A strand-and-loop surface poses a mixed chemical problem for a binder. Its nonpolar side chains need to be covered, while the charged groups and backbone amides beside them need new partners if they are to give up water. The target here, a cytoplasmic protein from Betaproteobacteria or possibly one domain of it, presents such a surface to an antibody Fv.

Target sequence: MNTYRLIIHNRDRLLGHFESSTPSSREAIKEIADCLKRNGYQLELLVAYDERRLVESTSDGVRLLSSEPLFKPAPLDM

Starting design: VH: QVQLVQSGAEVKKPGASVKVSCKASGYTFTGYTSHWVRQAPGQGLEWIGKIHPEYLLKHFNQKFEDRATLTVDRSTSTVYMELSSLRSEDTAVYYCAKTDHDYNVYWGQGTTVTVSS VL: DIQMTQSPSSLSASVGDRVTITCRTSGNDDDDLAWYQQKPGKAPKLLIYNADSLADAVPSRFSGSGSGTDYTLTISSLQPEDFATYYCQHRSLNSHTFGGGTKVEIK

In silico complex, binder last:
Amino acid sequence: MNTYRLIIHNRDRLLGHFESSTPSSREAIKEIADCLKRNGYQLELLVAYDERRLVESTSDGVRLLSSEPLFKPAPLDM
Amino acid sequence: QVQLVQSGAEVKKPGASVKVSCKASGYTFTGYTSHWVRQAPGQGLEWIGKIHPEYLLKHFNQKFEDRATLTVDRSTSTVYMELSSLRSEDTAVYYCAKTDHDYNVYWGQGTTVTVSS
Amino acid sequence: DIQMTQSPSSLSASVGDRVTITCRTSGNDDDDLAWYQQKPGKAPKLLIYNADSLADAVPSRFSGSGSGTDYTLTISSLQPEDFATYYCQHRSLNSHTFGGGTKVEIK
């Protein structure tokens, strides 16, 4: 349902992210974040509650062309 | 080769806004943070803020946070900096910059913004 | 926001001199401390990152040192092309403050 991205930095250098979109994602994000914080990484959290969908109307009905999560910043201590 | 090409010089009146563009080429635009830095005549360097084109993460120097807006257009690999409520002390050369994975910094050619009555 | 105090604001030196420029942070953390060289009408050039790491293609006469709140840029033997203005910069996730600059002039 919700998609979580934990953005991982080493000081100013962005390394990448850990992504989770399961019912236990909040616990997974917290577990990974706690580990990375202990090792000196800086973290930011993005959460997608909604998606942007592009659809096409055809004679056979509506067809999904693409779906893109809409990420927004969220507090890490959630 | 990495290139950052900025929009041309601007002359503005106090209270107006200015929007400076920075078109990137020679690298994967969405993979690297873009920065904005300015320098008033005869003065030092001043960091304005940064934006990551993929994650849309933004950070600002607190001095500019209420007047500066950073946006991207991924389809044209372009970063924009807009500064509102201009004052004469905003007269400066505005630079965009990009860091790479080796900590090197690549700079645009600079855009002169003049604010005068 | 982090404040950066750079000194001296200017200095005069001769070719071959050893030049030392200092930078102090208002914080008490070991973040990325960078040094830049800027010549008139040009964009800045990175010299040092992470306090003591030499940037690509920068001559070995440039060196950085320090940690915590006190940092130093040293030019071991000043060359004609080194007459410029130098800036320190604190670099972290949400802070990128520059020092006030040091103009190095020919004596």

Heavy and light chain residues carry the prefixes H: and L:, target residues carry none, and numbering is sequential along each chain. All structures and binding outcomes are computed predictions, not measurements. Each trial is compared with the parent, the best design up to that point.

At the start, CDR-H2 covers the strand residues I7, L14, H17, E44 and L46. In the target's loop, D12 forms a salt bridge with H:K50, and R11 hydrogen-bonds to the light chain.

## Trial 1: H:H52N

Introduced into this binder, H:H52N is a predicted improvement for binding, and the variant becomes the parent. The CDR-H2 histidine lay against L14, whereas the smaller asparagine hydrogen-bonds to H9. The pose shifts: the light chain loses contacts with R11 and H9, H:Y32 meets R13, and H:G31 and H:T33 form backbone hydrogen bonds with the backbones of L14 and D12. This new pairing of CDR-H1 with the target may matter more than the asparagine's own bond.

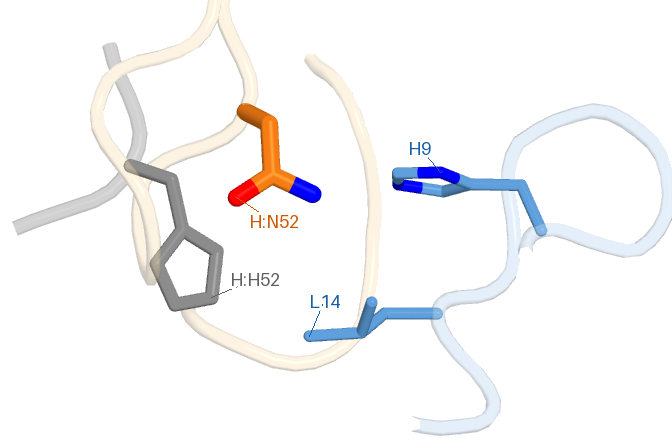
H:H52N near H9 and L14, with the old side chain gray, the new one orange and the target's residues blue. Dashes in these pictures mark polar contacts in a single prediction; some don't hold up in repeat predictions, and the text doesn't count them.

## Trial 2: H:G31M + H:L57Y

H:G31M + H:L57Y probably makes a far worse binder, and the parent is kept. In the parent, H:G31 bonds to the L14 backbone and H:L57, in CDR-H2, rests against I7 and E44. Both substitutions add bulk, but the variant cannot be placed reliably on the target, so there are no contacts to explain the loss.

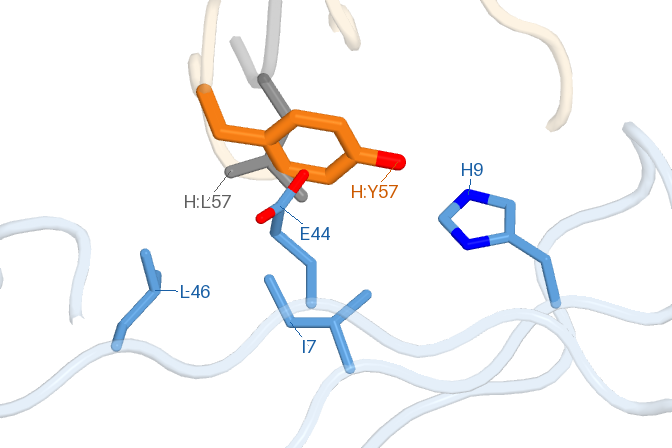
H:L57Y with I7, H9, E44 and L46.

## Trial 3: H:G31M + L:S92Y

Think of H:G31M + L:S92Y as neutral for predicted binding; the parent stays. Methionine keeps the backbone bond to L14 and adds contact with R13. In CDR-L3, serine only grazed Q42, and tyrosine finds no lasting partner. H:Y103 gains a hydrogen bond to R11 as L:D32 loses its salt bridge there. Since methionine is tolerated here, suspicion for the previous loss falls on H:L57Y or on that combination.

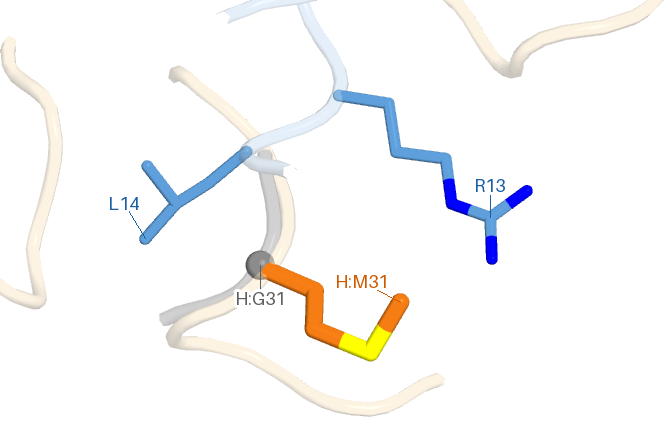
H:G31M with R13 and L14.

## Trial 4: H:T33V + H:L57V

What H:T33V + H:L57V does to predicted binding is essentially nothing, and neither is retained. Valine at H:33 keeps the backbone bond and contact with D12 and also touches H9, so the threonine hydroxyl seems dispensable. Valine at H:57 stays against E44 while trading I7 for L46, an exchange of one aliphatic neighbor for another.

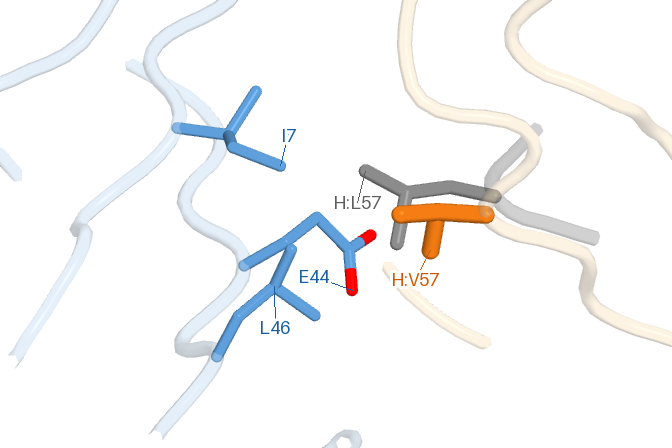
H:L57V with I7, E44 and L46.

## Trial 5: H:G31Q + H:L57T

Where H:G31Q + H:L57T is made, predicted affinity is preserved, and the parent stands. Glutamine keeps glycine's backbone bond to L14 without adding anything. Threonine leaves I7, touches L46 and hydrogen-bonds to E44, suggesting that this position accepts a small polar group. The bond from H:N52 to H9 disappears at no apparent net cost.

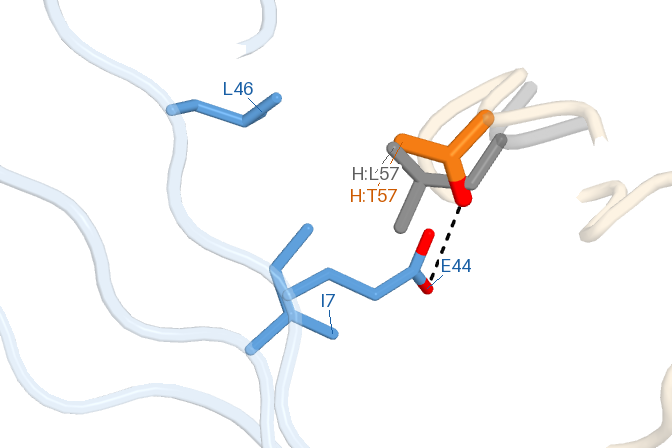
H:L57T with I7, E44 and L46.

## Trial 6: H:K50T + H:H59K

In this binder, H:K50T + H:H59K is a predicted setback and is discarded. Within CDR-H2, H:K50 by now only brushes Q42, and threonine makes no persistent contact. H:H59 both lay against E44 and hydrogen-bonded to it; lysine offers a salt bridge instead. A flexible ion pair may not repay the loss of a fitted ring, although either substitution could be responsible.

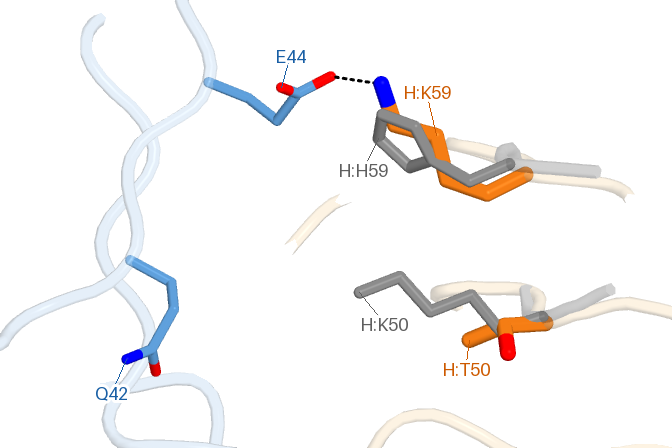
H:H59K and H:K50T with Q42 and E44.

## Trial 7: H:Y55W + H:Y103H

H:Y55W + H:Y103H is probably a neutral change for binding, so the parent remains. In CDR-H2, tryptophan gives up tyrosine's hydrogen bond to H17 but spreads over R5, I7, L14 and H17, and the broader coverage may compensate. In CDR-H3, histidine loses the contact that tyrosine made with R11.

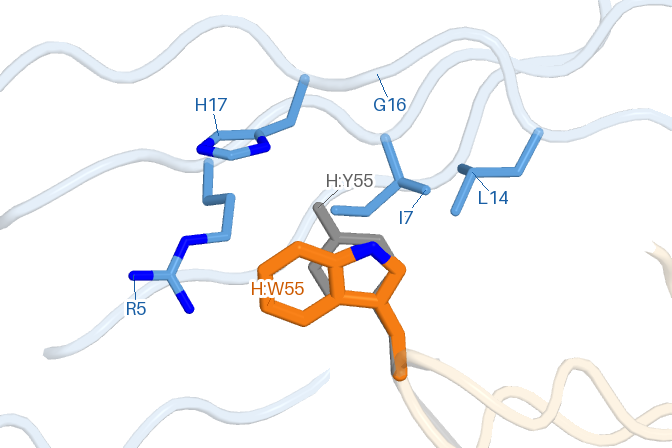
H:Y55W with R5, I7, L14, G16 and H17.

## Trial 8: H:G31W + H:H59F

H:G31W + H:H59F amounts to a downgrade in predicted binding and is dropped. Tryptophan scarcely reaches L14 and loses the backbone bond, while H:Y32 and H:T33 let go of R13 and D12. Phenylalanine cannot hydrogen-bond to E44 and hardly meets it. H:K50 and L:H96 take up D12, but apparently cannot make up for a displaced CDR-H1 and a weakened hold on E44.

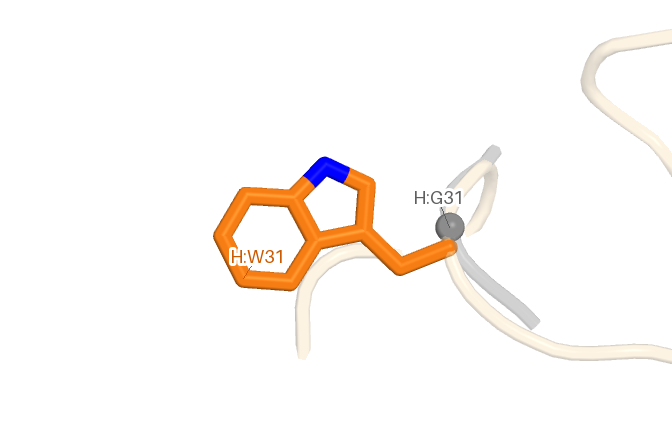
H:G31W, with the old binder laid onto the new pose and no target residue close enough to be drawn.

## Trial 9: H:G31T + H:Y32W

What H:G31T + H:Y32W does to predicted binding is improve it, and both are carried forward. Threonine keeps the L14 backbone bond and adds contact with R13. Tryptophan spans D12 and R13, where tyrosine reached only R13; a broad indole suits the flat face and aliphatic stem of arginine. H:T33 and H:H101 gain hydrogen bonds to D12 and R11, while L:D32 and L:N50 release R11. The heavy chain's closer hold on the loop plausibly explains the gain, though neither substitution is isolated.

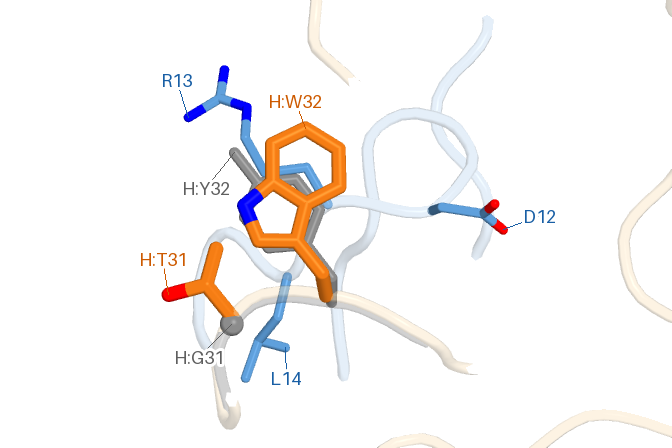
H:G31T and H:Y32W with D12, R13 and L14.

## Trial 10: H:N52Y + L:L93P

With H:N52Y + L:L93P, predicted affinity falls steeply, and the parent is unchanged. Tyrosine still touches H9 but lacks asparagine's hydrogen bond. Proline in CDR-L3 keeps leucine's contact with Q42 and loses E44. These modest changes do not account for so large a drop; crowding by the ring or a constrained loop are possible causes.

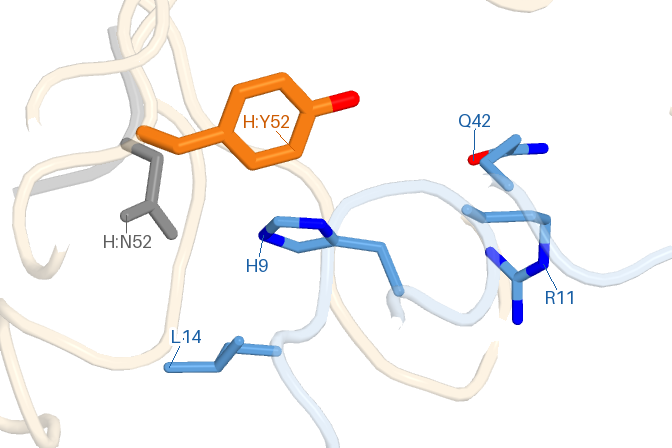
H:N52Y with H9, R11, L14 and Q42.

## Trial 11: H:T33W + H:H101D

Introduced together, H:T33W + H:H101D is a predicted improvement and gives the new parent. Tryptophan keeps the backbone pairing with D12, loses threonine's additional bond there, and both covers and hydrogen-bonds to H9. In CDR-H3, aspartate retains histidine's backbone bond to R11 and contact with R13, and adds a salt bridge to R13. Each appears to complement its neighbor on the target, but their shares of the gain are unknown.

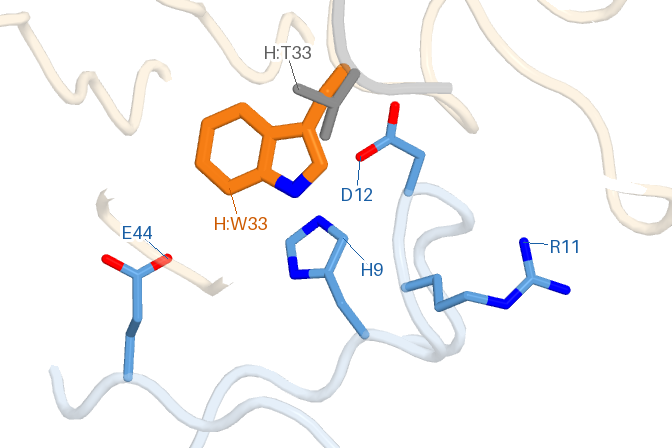
H:T33W with H9, R11, D12 and E44.

## Trial 12: H:Y103N

H:Y103N probably leaves binding as it is, and it is not adopted. Tyrosine lay along R11 and hydrogen-bonded to it, whereas asparagine is almost out of reach. As in trial 7, this side-chain contact appears to contribute little, perhaps because water serves the arginine equally well.

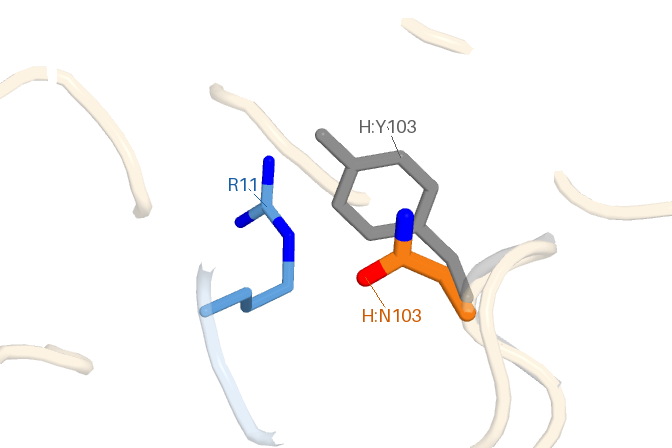
H:Y103N with R11.

## Trial 13: H:W32E + H:Y55F

Think of H:W32E + H:Y55F as a large downgrade to predicted binding; it is rejected. Glutamate loses the indole's contacts with D12 and R13, possibly repelled by D12. On either side, H:T31 leaves R13 and L14, and H:W33 loses its bond to H9. Phenylalanine covers tyrosine's patch and R5, but cannot bond to H17. Losing that bond was tolerated in trial 7, so the disruption of CDR-H1 is the likelier cause.

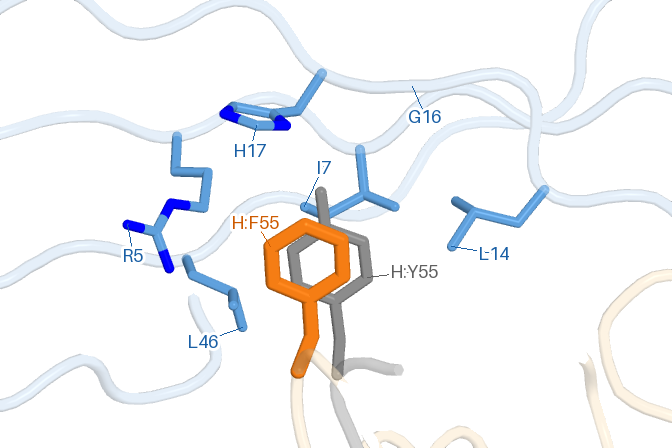
H:Y55F with R5, I7, L14, G16, H17 and L46.

## Trial 14: L:D32P

What L:D32P does to modelled binding is next to nothing, and the parent is kept. This CDR-L1 aspartate lost its salt bridge with R11 in trial 9, and neither it nor proline holds a contact with the target. The position now seems to lie outside the working interface.

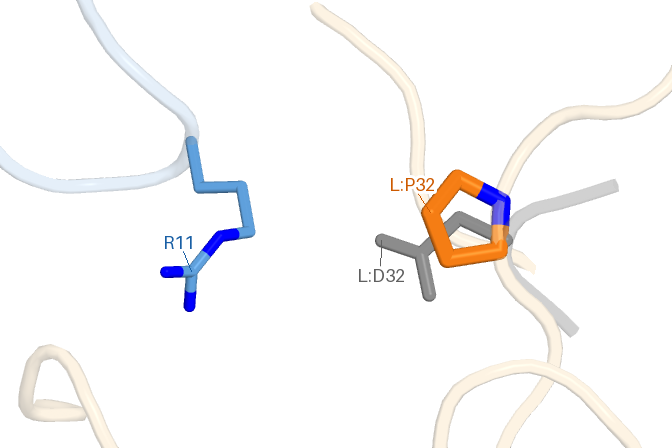
L:D32P with R11.

## Trial 15: H:N52S + H:Y55L

Where H:N52S + H:Y55L is made, predicted affinity slips, and the pair is set aside. The shorter serine does not engage H9 as asparagine did. Leucine still covers I7 and L14 but loses H17, which all the aromatic residues tried at H:55 reach. Both substitutions shrink the interface, and either could explain the decline.

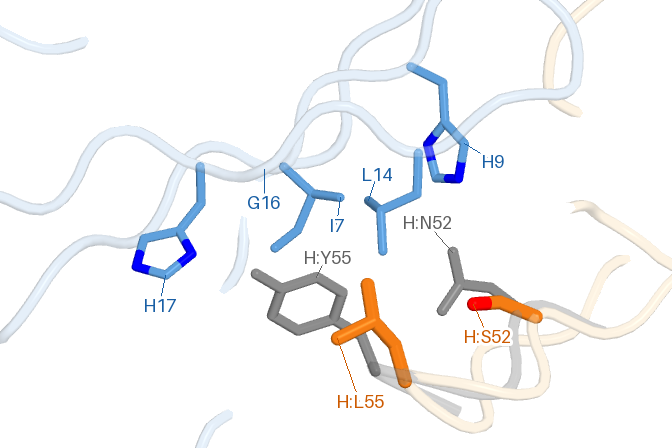
H:Y55L and H:N52S with I7, H9, L14, G16 and H17.

## Trial 16: H:W33Y + H:N52D

In this binder, H:W33Y + H:N52D is a predicted neutral change, and the parent stays. Tyrosine preserves the contacts with H9 and D12 and the backbone pairing, but hydrogen-bonds to E44 instead of H9. Aspartate, similar in shape to asparagine, touches H9 without bonding to it. Covering H9 may therefore suffice when a hydrogen bond is gained nearby.

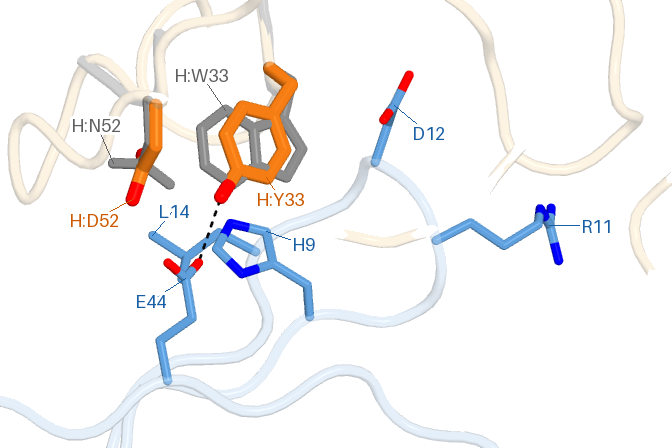
H:W33Y and H:N52D with H9, R11, D12, L14 and E44.

## Trial 17: H:W32F + H:D101H

H:W32F + H:D101H probably gives a worse binder and is not kept. Phenylalanine touches R13 but, unlike tryptophan, misses D12. Histidine stays against R13 without the salt bridge or the backbone bond to R11, and H:T99 loses its hydrogen bond to D12. The decline is consistent with a looser grip on the charged loop, though it cannot be assigned to one substitution.

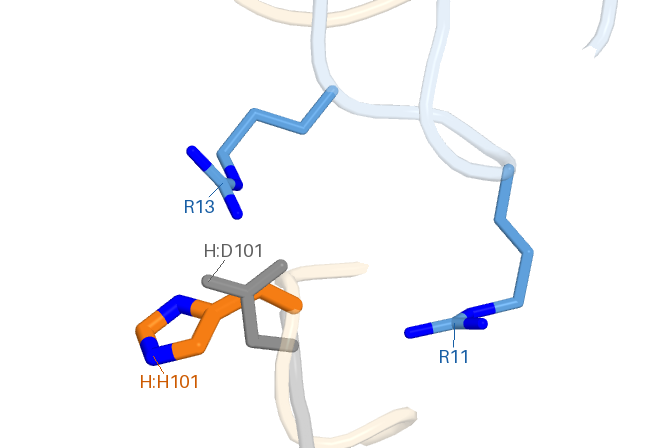
H:D101H with R11 and R13.

## Trial 18: H:N52G + H:L57Y

H:N52G + H:L57Y counts as a downgrade to predicted binding, and the parent stands. Glycine gives up the bond to H9. Tyrosine extends leucine's contacts with I7 and L46 to E44 and P73, yet H:W33 loses its bond to H9, H:H35 its close contact with D12 and H:H59 its close contact with E44. Extra bulk at the edge may unsettle the center, which would fit trial 2, although the glycine is also suspect.

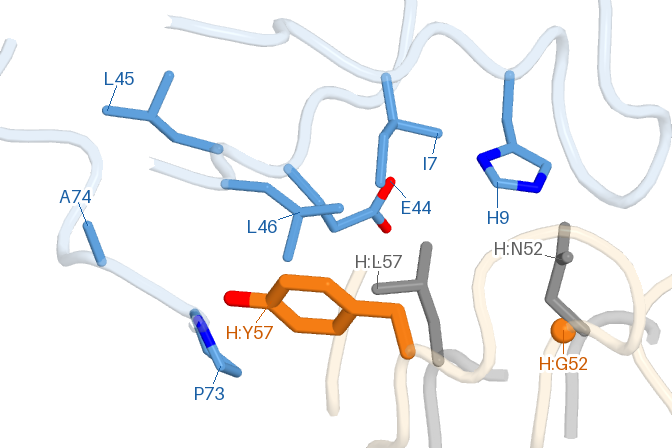
H:L57Y and H:N52G with I7, H9, E44, L45, L46, P73 and A74.

## The resulting interface

The best design is that of trial 11, carrying H:G31T + H:Y32W + H:T33W + H:H52N + H:H101D with an unchanged light chain. It is predicted to bind far better than the start, and its interface is modelled with confidence.

Final design: VH: QVQLVQSGAEVKKPGASVKVSCKASGYTFTTWWSHWVRQAPGQGLEWIGKINPEYLLKHFNQKFEDRATLTVDRSTSTVYMELSSLRSEDTAVYYCAKTDDDYNVYWGQGTTVTVSS VL: DIQMTQSPSSLSASVGDRVTITCRTSGNDDDDLAWYQQKPGKAPKLLIYNADSLADAVPSRFSGSGSGTDYTLTISSLQPEDFATYYCQHRSLNSHTFGGGTKVEIK

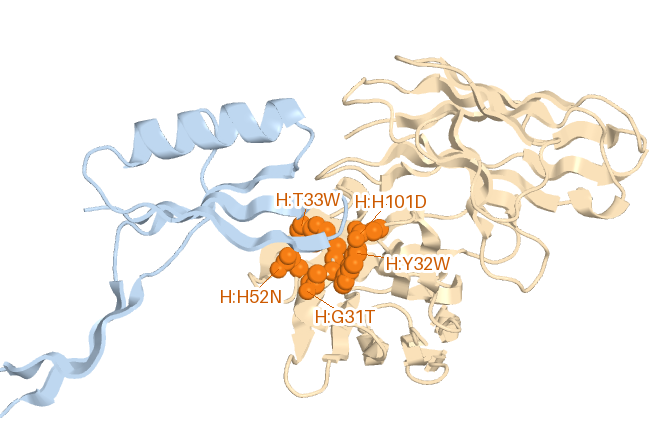
The whole final complex, with the target pale blue, the binder pale orange and the side chains that differ from the start as orange spheres.

The predictions favor a binder that holds R11 through L14 with its heavy chain. CDR-H1 pairs with the target backbone at H:31 and H:33, and suits threonine at H:31, tryptophan at H:32 across D12 and R13, and a hydrogen-bonding aromatic residue at H:33 over H9. Aspartate at H:101 complements R13, while H:H35 and H:T99 supply hydrogen bonds to D12.

Along the strands, they favor asparagine or aspartate at H:52 beside H9, tyrosine or tryptophan at H:55 over I7, L14 and H17, a compact residue such as leucine, valine or threonine at H:57, and histidine at H:59 against E44. L:L93 borders Q42 and E44, whereas H:103 and L:32 tolerate change.

The changes to avoid, all seen only in pairs, are tryptophan at H:31, glutamate or phenylalanine at H:32, tyrosine or very small residues at H:52, leucine at H:55, tyrosine at H:57, proline at L:93, and the replacements tried for H:K50, H:H59 and H:D101. Above all, the predictions favor keeping CDR-H1 seated against the target's backbone, since contacts gained elsewhere do not make up for its displacement.